User: The target is the protein component of ribonuclease P from the Bacteroidota/Chlorobiota group: MKQYGLSAAERIKRKKDFELVYNKGYVLISPSKKLKAIYYAESQAEDPGVKTAYAVARKSGKAVWRNRIKRLMRESYRLNKSILTEPCNENKIKLLLVFASHTMNQTRNKKVKLNEVMPEVVELMKKVKDRLELK

The starting binder is a 67-residue miniprotein: MKEISEEELKKILSERLNLIDSDMPIDFIVEILYGYLKNKGLLKEYSNISKELVEKIVKEIIKEMEE

The predicted pose of the binder on its target:
Amino acid sequence: MKQYGLSAAERIKRKKDFELVYNKGYVLISPSKKLKAIYYAESQAEDPGVKTAYAVARKSGKAVWRNRIKRLMRESYRLNKSILTEPCNENKIKLLLVFASHTMNQTRNKKVKLNEVMPEVVELMKKVKDRLELK
Amino acid sequence: MKEISEEELKKILSERLNLIDSDMPIDFIVEILYGYLKNKGLLKEYSNISKELVEKIVKEIIKEMEE
Repeated sequence: MKQYGLSAAERIKRKKDFELVYNKGYVLISPSKKLKAIYYAESQAEDPGVKTAYAVARKSGKAVWRNRIKRLMRESYRLNKSILTEPCNENKIKLLLVFASHTMNQTRNKKVKLNEVMPEVVELMKKVKDRLELK
Repeated sequence: MKEISEEELKKILSERLNLIDSDMPIDFIVEILYGYLKNKGLLKEYSNISKELVEKIVKEIIKEMEE
């Protein structure tokens, strides 16, 4: 497996953590409605920081297209992660965050580029930061 | 106690599955969806919902999507 993603410490990997974010998390939708974020946060955490995952529904397109969308979301987060990692560490917040496709699919968005995805990811990150009241 | 039809359960699980990544391992999907059903009170309302039934139906949904 190549090093195209975040480090293992920055990824959601545990079944329990996926259960927390999907079943107890809050949903935010990007302004264009193309993407969404699902997040779950714990204050006063002993292990503060941000763990992420990237989700594209099977119905949204073929595997190559879906994997490209996940890579673009992951790259968008990686290049901007200080927006969340710094304030979460400073405020002792453990944040579980899933970036997901919402209305974006292969039929409507055949060729997708980083400059189309990154603003959506950054806006979602800013909304999460605002919802957590981090300064 | 009632029994939920597999058709009704499949509809509920299909909608929720759209939030979950297409490459998520089946056993993770089953745990997430079973937890969802528990949080909605469906495990108390219906006697026939088990992780085994959820897994069966999830596999059917995914197979149908792979046309």

Where do they meet?

Advisor: All structures and binding effects here are computed, not measured. The binder's first two helices and their connecting loop meet a target helix bearing Lys15, Phe18, Glu19, Tyr22 and Asn23. The loop also reaches target residues Ala55 to Arg58, Arg66 and Lys70, while the third helix rests by Arg58 and Lys59. Below, substituted residues are the binder's and their partners are the target's. Each mutant is compared with the template, the best design so far.

User: Leu19 packs on Tyr22, loop residue Ser22 hydrogen-bonds to Val56, Arg58 and Arg66, and Phe28 lies against Lys15 and Phe18. How do Leu19 to Ala, Ser22 to Glu and Phe28 to Trp alter recognition?

Advisor: Predicted recognition worsens. Glu22 forms salt bridges with Arg66 and Lys70, and Trp28 extends to Lys13 and Arg14. However, Ala19 loses the Tyr22 packing, and the binder's Asp21 loses contacts with Ala55, Val56 and Lys70, which may outweigh the gains.

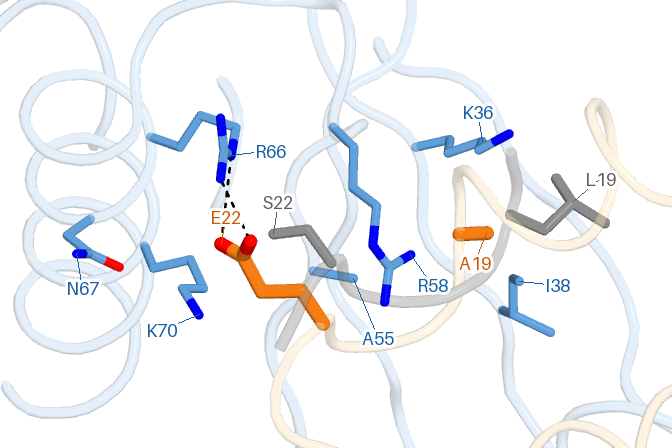
Ser22 to Glu and Leu19 to Ala, with old side chains gray, new ones orange and target residues, including Arg58, Arg66 and Lys70, blue. Here and below, any dashes link polar atoms that lie close in one sampled model; some don't hold up in repeat predictions, and the text doesn't count them.

User: Asp27, in the second helix, pairs with Lys15. With Ser22 to Phe, Asp27 to Phe and Phe28 to Thr, does the binder hold on more tightly?

Advisor: Seemingly not; its predicted grip loosens greatly, and no reliable bound arrangement emerges. Removing side-chain hydrogen bonds, a salt bridge and an aromatic contact together is probably too much.

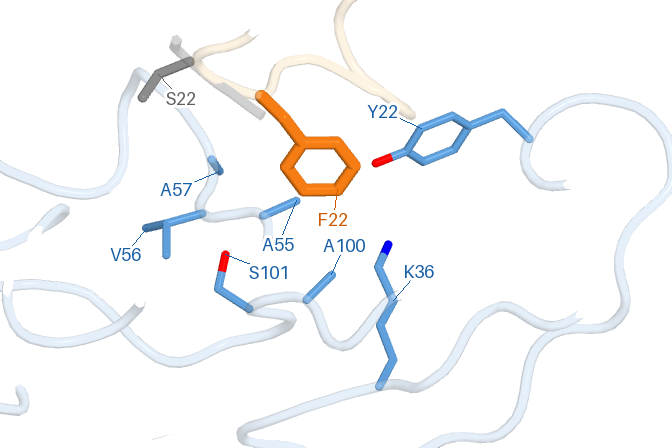
Ser22 to Phe, with target Ala55, Val56 and Ala57.

User: Asn39 grazes Asn23. Is Asn39 to Lys, with Asp27 to Lys and Phe28 to Lys beside Lys15, harmful or helpful?

Advisor: Very harmful in the prediction, which cannot place the binder with confidence. The new lysines may be repelled by the target's basic Lys13, Arg14 and Lys15.

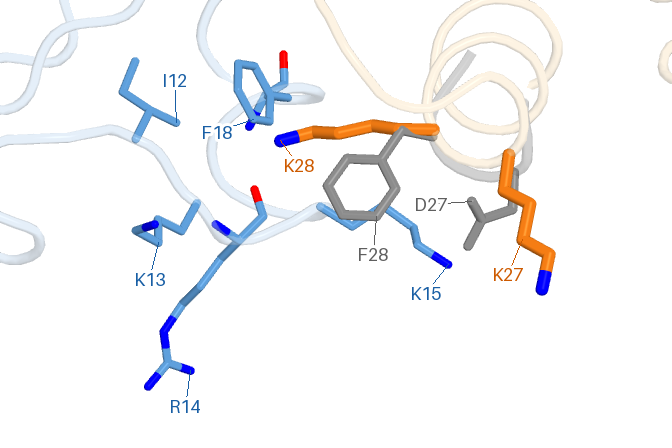
Phe28 to Lys and Asp27 to Lys, overlaid on the template's pose, with target Lys13, Arg14, Lys15 and Phe18.

User: Arg16 bonds to Tyr22's backbone, Met24 touches Phe18, and Glu31 lies against Lys15 and Glu19. How does recognition change with Arg16 to Lys, Met24 to Trp, Phe28 to Trp and Glu31 to Val?

Advisor: It is predicted to worsen. Trp24 spreads across Phe18, Tyr22 and Ala53 to Ala55, and Trp28 reaches Arg14, but the binder's Leu19 leaves Tyr22. The bulk may displace the loop, though the contacts give no clear explanation.

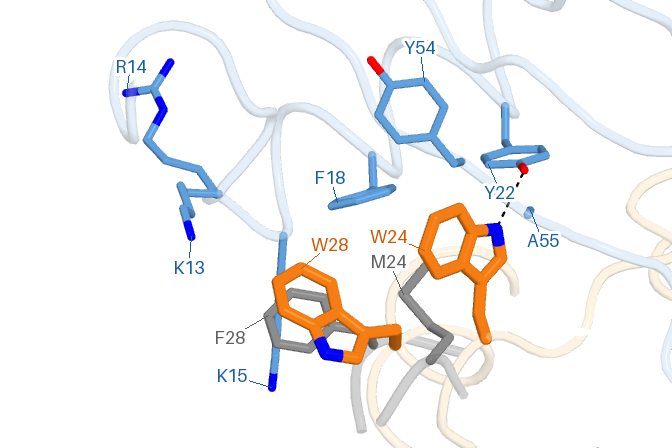
Met24 to Trp and Phe28 to Trp, with target Lys15, Phe18, Tyr22 and Ala55.

User: Asp23 pairs with Lys70, while Ile62 and Glu66 in the third helix meet Arg58. Do Asp23 to Trp, Asp27 to Trp, Ile62 to Gln and Glu66 to Trp tighten the hold?

Advisor: Seemingly not; the modelled grip is far looser, with no dependable docking position. Three acids that paired with basic target residues are gone, a plausible cause.

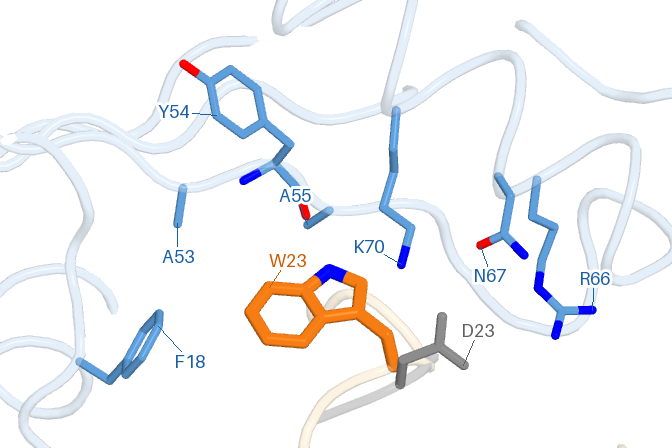
Asp23 to Trp, overlaid on the template's pose, with target Arg66 and Lys70.

User: Asp21 contacts Ala55, Val56 and Lys70, and Met65 rests on Arg58 and Lys59. Do Asp21 to Glu, Asp27 to Lys, Glu31 to Lys and Met65 to Arg harm or help?

Advisor: They are predicted to do great harm, leaving the binder's placement uncertain. Three new positive charges at positions facing basic residues probably cause repulsion.

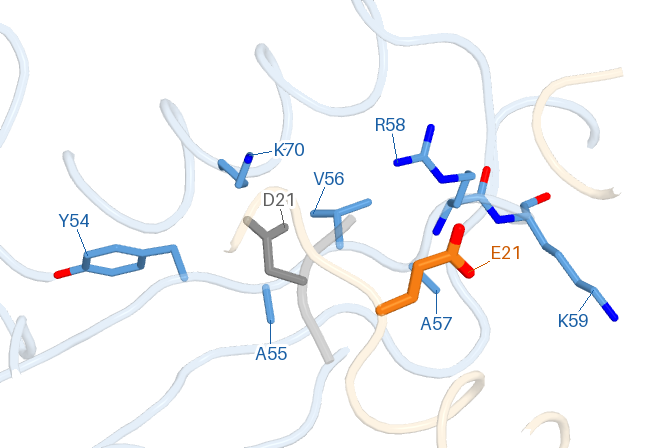
Asp21 to Glu, overlaid on the template's pose, with target Ala55, Val56 and Lys70.

User: Tyr36 only brushes Asn23. What happens to recognition with Tyr36 to Phe, plus Leu19 to Ala by Tyr22 and Met24 to Leu by Phe18?

Advisor: Predicted recognition improves, and this mutant becomes the template. Leu24 packs on both Phe18 and Tyr22, and its backbone bonds to Arg58, while Ala19 and Phe36 make little contact. The binder's Asp21 moves to Ala57. Leucine may suit the aromatic patch, but no substitution is isolated.

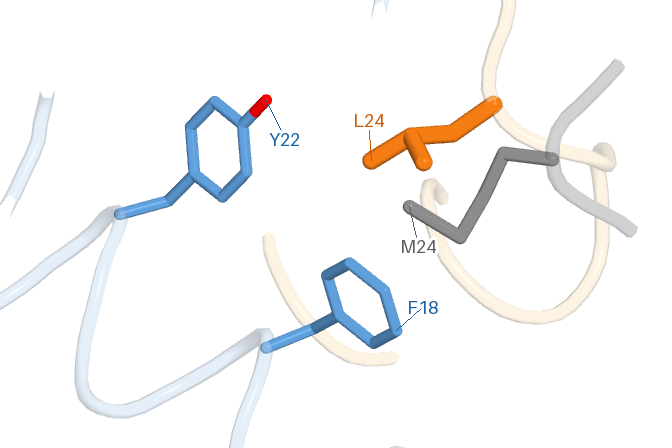
Met24 to Leu, with target Phe18 and Tyr22.

User: Now Asp21 touches Ala57, Ser22's backbone bonds to Arg58, and Phe28 and Glu31 both touch Lys15. Is the hold tighter with Asp21 to Pro, Ser22 to Glu, Phe28 to Trp and Glu31 to Asp?

Advisor: Seemingly yes, by prediction, and this becomes the template. The binder shifts, with Pro21 nestling against Phe18, Tyr22 and Ala55. Glu22 pairs with Arg66 and Lys70, Trp28 adds Lys13 and Arg14, and Asp31 pairs with Lys15. Glu22 and Trp28 also appear in the first mutant, so their value may depend on neighbours such as Pro21.

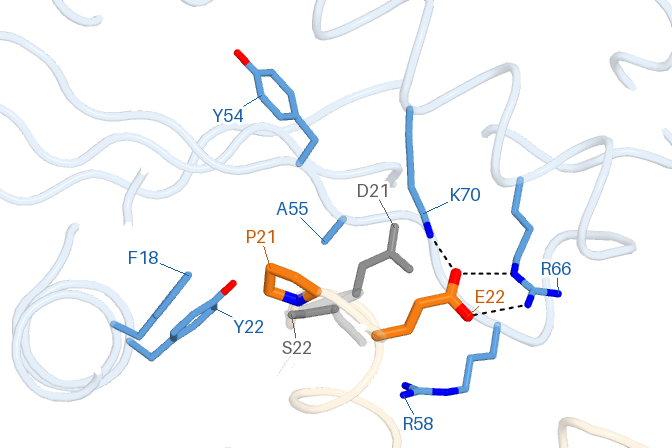
Ser22 to Glu and Asp21 to Pro, with the old binder overlaid on the new pose and target Phe18, Tyr22, Arg66 and Lys70 drawn.

User: Given those loop contacts and Arg16's bond to Tyr22, are Arg16 to Lys, Pro21 to Lys and Glu22 to Gln harmful or helpful?

Advisor: Very harmful, as modelled. Lys16 hardly reaches Tyr22, Lys21 brings positive charge near Lys70, and neutral Gln22 loses both salt bridges. The loop probably no longer complements the target's charge.

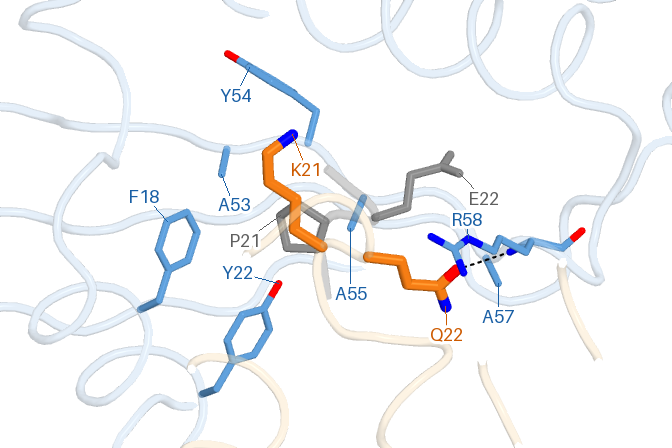
Pro21 to Lys and Glu22 to Gln, with target Phe18, Tyr22, Ala55 and Arg58.

User: Leu17 skims Arg58, Leu24 packs on Phe18, and Asn39 skims Asn23. How do Leu17 to Phe, Leu24 to Arg and Asn39 to Ser affect recognition?

Advisor: It worsens sharply in the prediction. Phe17 and Ser39 settle against Arg58 and Asn23, but the binder's Pro21 loses Tyr22 and Ala55. Arg24 still touches Phe18, and its charge may disturb that nonpolar cluster.

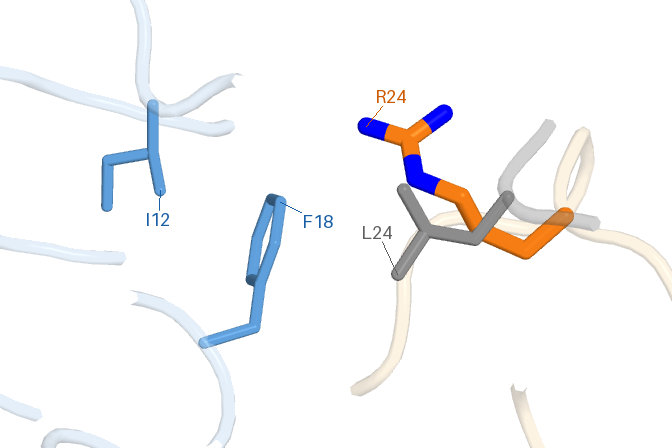
Leu24 to Arg, with target Ile12 and Phe18.

User: Ile20 lies on Tyr22, Pro21 in the aromatic patch, and Ile62 on Arg58. Do Ile20 to Thr, Pro21 to Ser and Ile62 to Lys strengthen the grip?

Advisor: Seemingly not; it is predicted to loosen greatly. Thr20 still touches Tyr22, but Ser21 trades proline's packing for a backbone hydrogen bond, and Lys62 sits near like-charged Arg58. Lost packing and repulsion may both contribute.

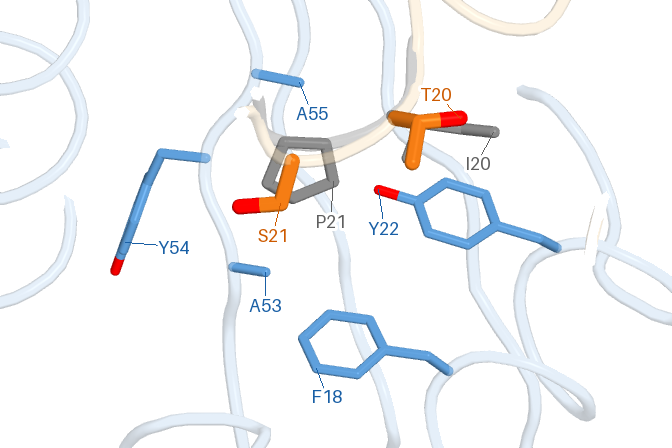
Pro21 to Ser and Ile20 to Thr, with target Phe18, Tyr22 and Ala55.

User: Asn18, in the first helix, touches Ala57, Asn39 is at the edge of Asn23, and Met65 touches Arg58. Do Asn18 to Asp, Asn39 to Ser and Met65 to Asp harm or help?

Advisor: They are predicted to help, and this mutant becomes the template. Asp18 keeps Ala57 and gains a salt bridge with Lys59, Ser39 rests on Asn23, and Asp65 stays against Arg58. The added acids likely suit this basic target loop.

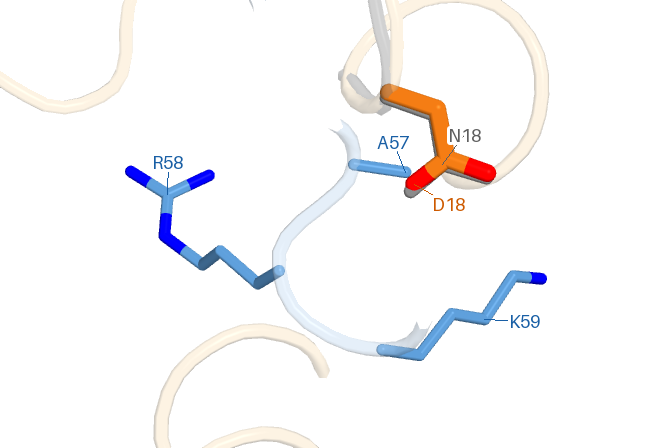
Asn18 to Asp, with target Ala57, Arg58 and Lys59.

User: Glu22 has its two salt bridges, Ile32 packs on Phe18, Glu19 and Tyr22, and Phe36's backbone bonds to Asn23. How do Glu22 to Leu, Ile32 to Leu and Phe36 to Trp alter recognition?

Advisor: Predicted recognition is much worse. Leu32 and Trp36 keep the old contacts, but Leu22 merely leans on Arg58, and the binder's Asp18 loses Lys59. The missing salt bridges are the likeliest cause.

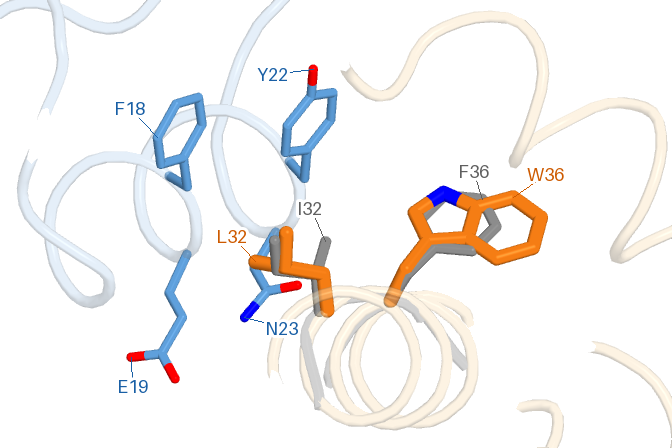
Ile32 to Leu and Phe36 to Trp, with target Phe18, Glu19, Tyr22 and Asn23.

User: Arg16 and Ile20 touch Tyr22, while Asp18 and Glu22 pair with basic residues. Does the binder hold tighter with Arg16 to Lys, Asp18 to Asn, Ile20 to Asp and Glu22 to Phe?

Advisor: Seemingly not; the computed grip is far weaker. Asn18 and Phe22 cannot form salt bridges, Asp20 puts a charge against Tyr22, and the binder's Pro21 and Ile32 leave Phe18. The binder's Asp23 picks up Lys70, apparently too little to compensate.

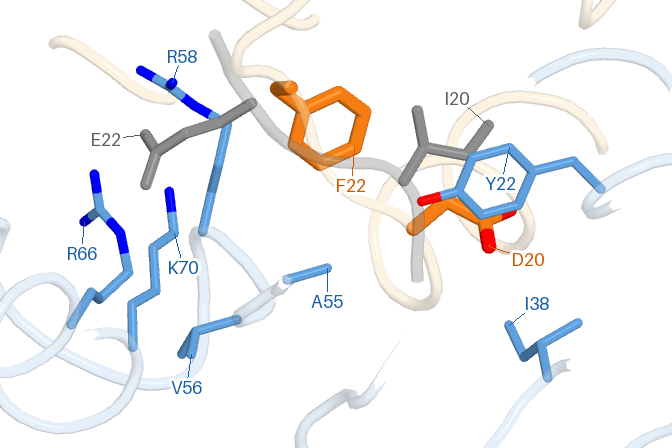
Glu22 to Phe and Ile20 to Asp, with target Tyr22, Arg58, Arg66 and Lys70.

User: What about Asp18 to Gln by Lys59, Ile32 to Thr on the aromatic patch and Phe36 to Met by Asn23: harmful or helpful?

Advisor: Harmful, according to the prediction. Gln18 swaps the salt bridge for hydrogen bonds to the backbone of Arg58 and Lys59, and Met36 reaches Tyr22, but Thr32 loses Phe18 and Glu19. Threonine may be too small and polar here.

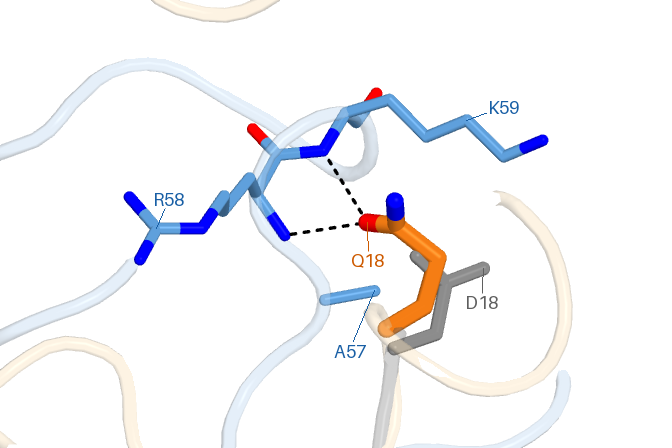
Asp18 to Gln, with target Ala57, Arg58 and Lys59.

User: Ile20 and Ile32 both touch Tyr22, and Ser39 touches Asn23. What do Ile20 to Trp, Ile32 to Phe and Ser39 to Asn do to recognition?

Advisor: It is predicted to worsen greatly. The binder shifts: Trp20 makes only glancing contact, Phe32 leaves Phe18 and reaches Asn23, and Asn39 has no lasting partner. The larger rings probably fit poorly where the isoleucines sat.

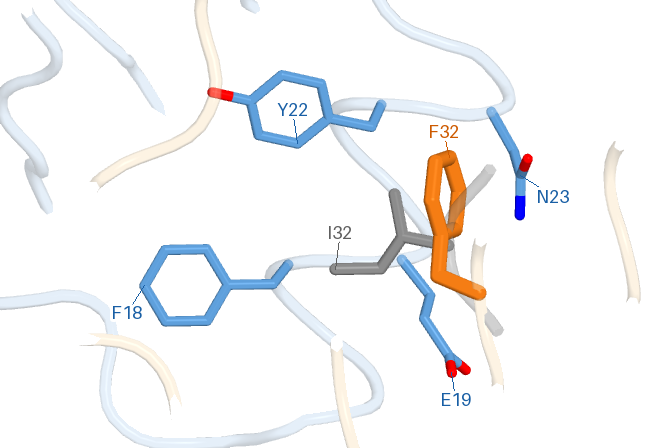
Ile32 to Phe, with target Phe18, Glu19, Tyr22 and Asn23.

User: Which design is best overall?

Advisor: The template that gains Asp18, Ser39 and Asp65: MKEISEEELKKILSERLDAIPEDLPIDWIVDILYGFLKSKGLLKEYSNISKELVEKIVKEIIKEDEE

It also carries Ala19, Pro21, Glu22, Leu24, Trp28, Asp31 and Phe36. It is predicted to bind far better than the start, with a confidently modelled interface.

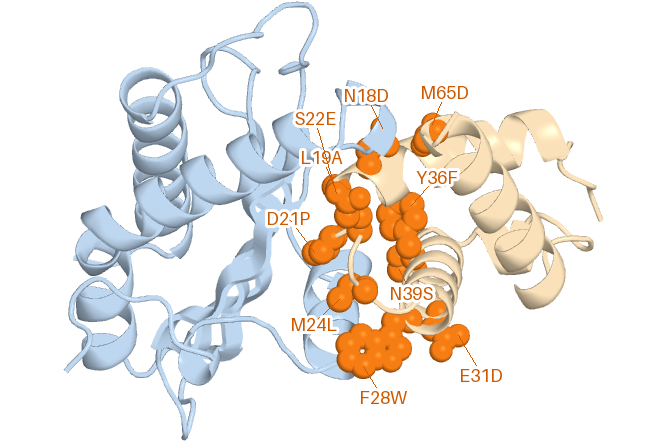
The final complex, with the target pale blue, the binder pale orange and side chains that differ from the start as orange spheres.

User: What does this target want from a binder?

Advisor: The predictions favor a nonpolar centre ringed by acids, although substitutions come in groups, so individual roles are inferred. The target's Phe18 and Tyr22 suit compact nonpolar side chains, supplied by binder Ile20, Pro21, Leu24 and Ile32. Binder Trp28 covers target Lys13 to Lys15, and binder Arg16 holds target Tyr22.

Around them, the favored pairings are binder Glu22 with target Arg66 and Lys70, binder Asp18 with target Lys59, and binder Asp31 with target Lys15. Binder Asp27 seems worth keeping too, since every mutant replacing it loses a reliable pose.

The predictions disfavor new positive charges facing the basic patches, removal of those acids, and polar or bulky aromatic replacements at binder positions 20, 24 and 32.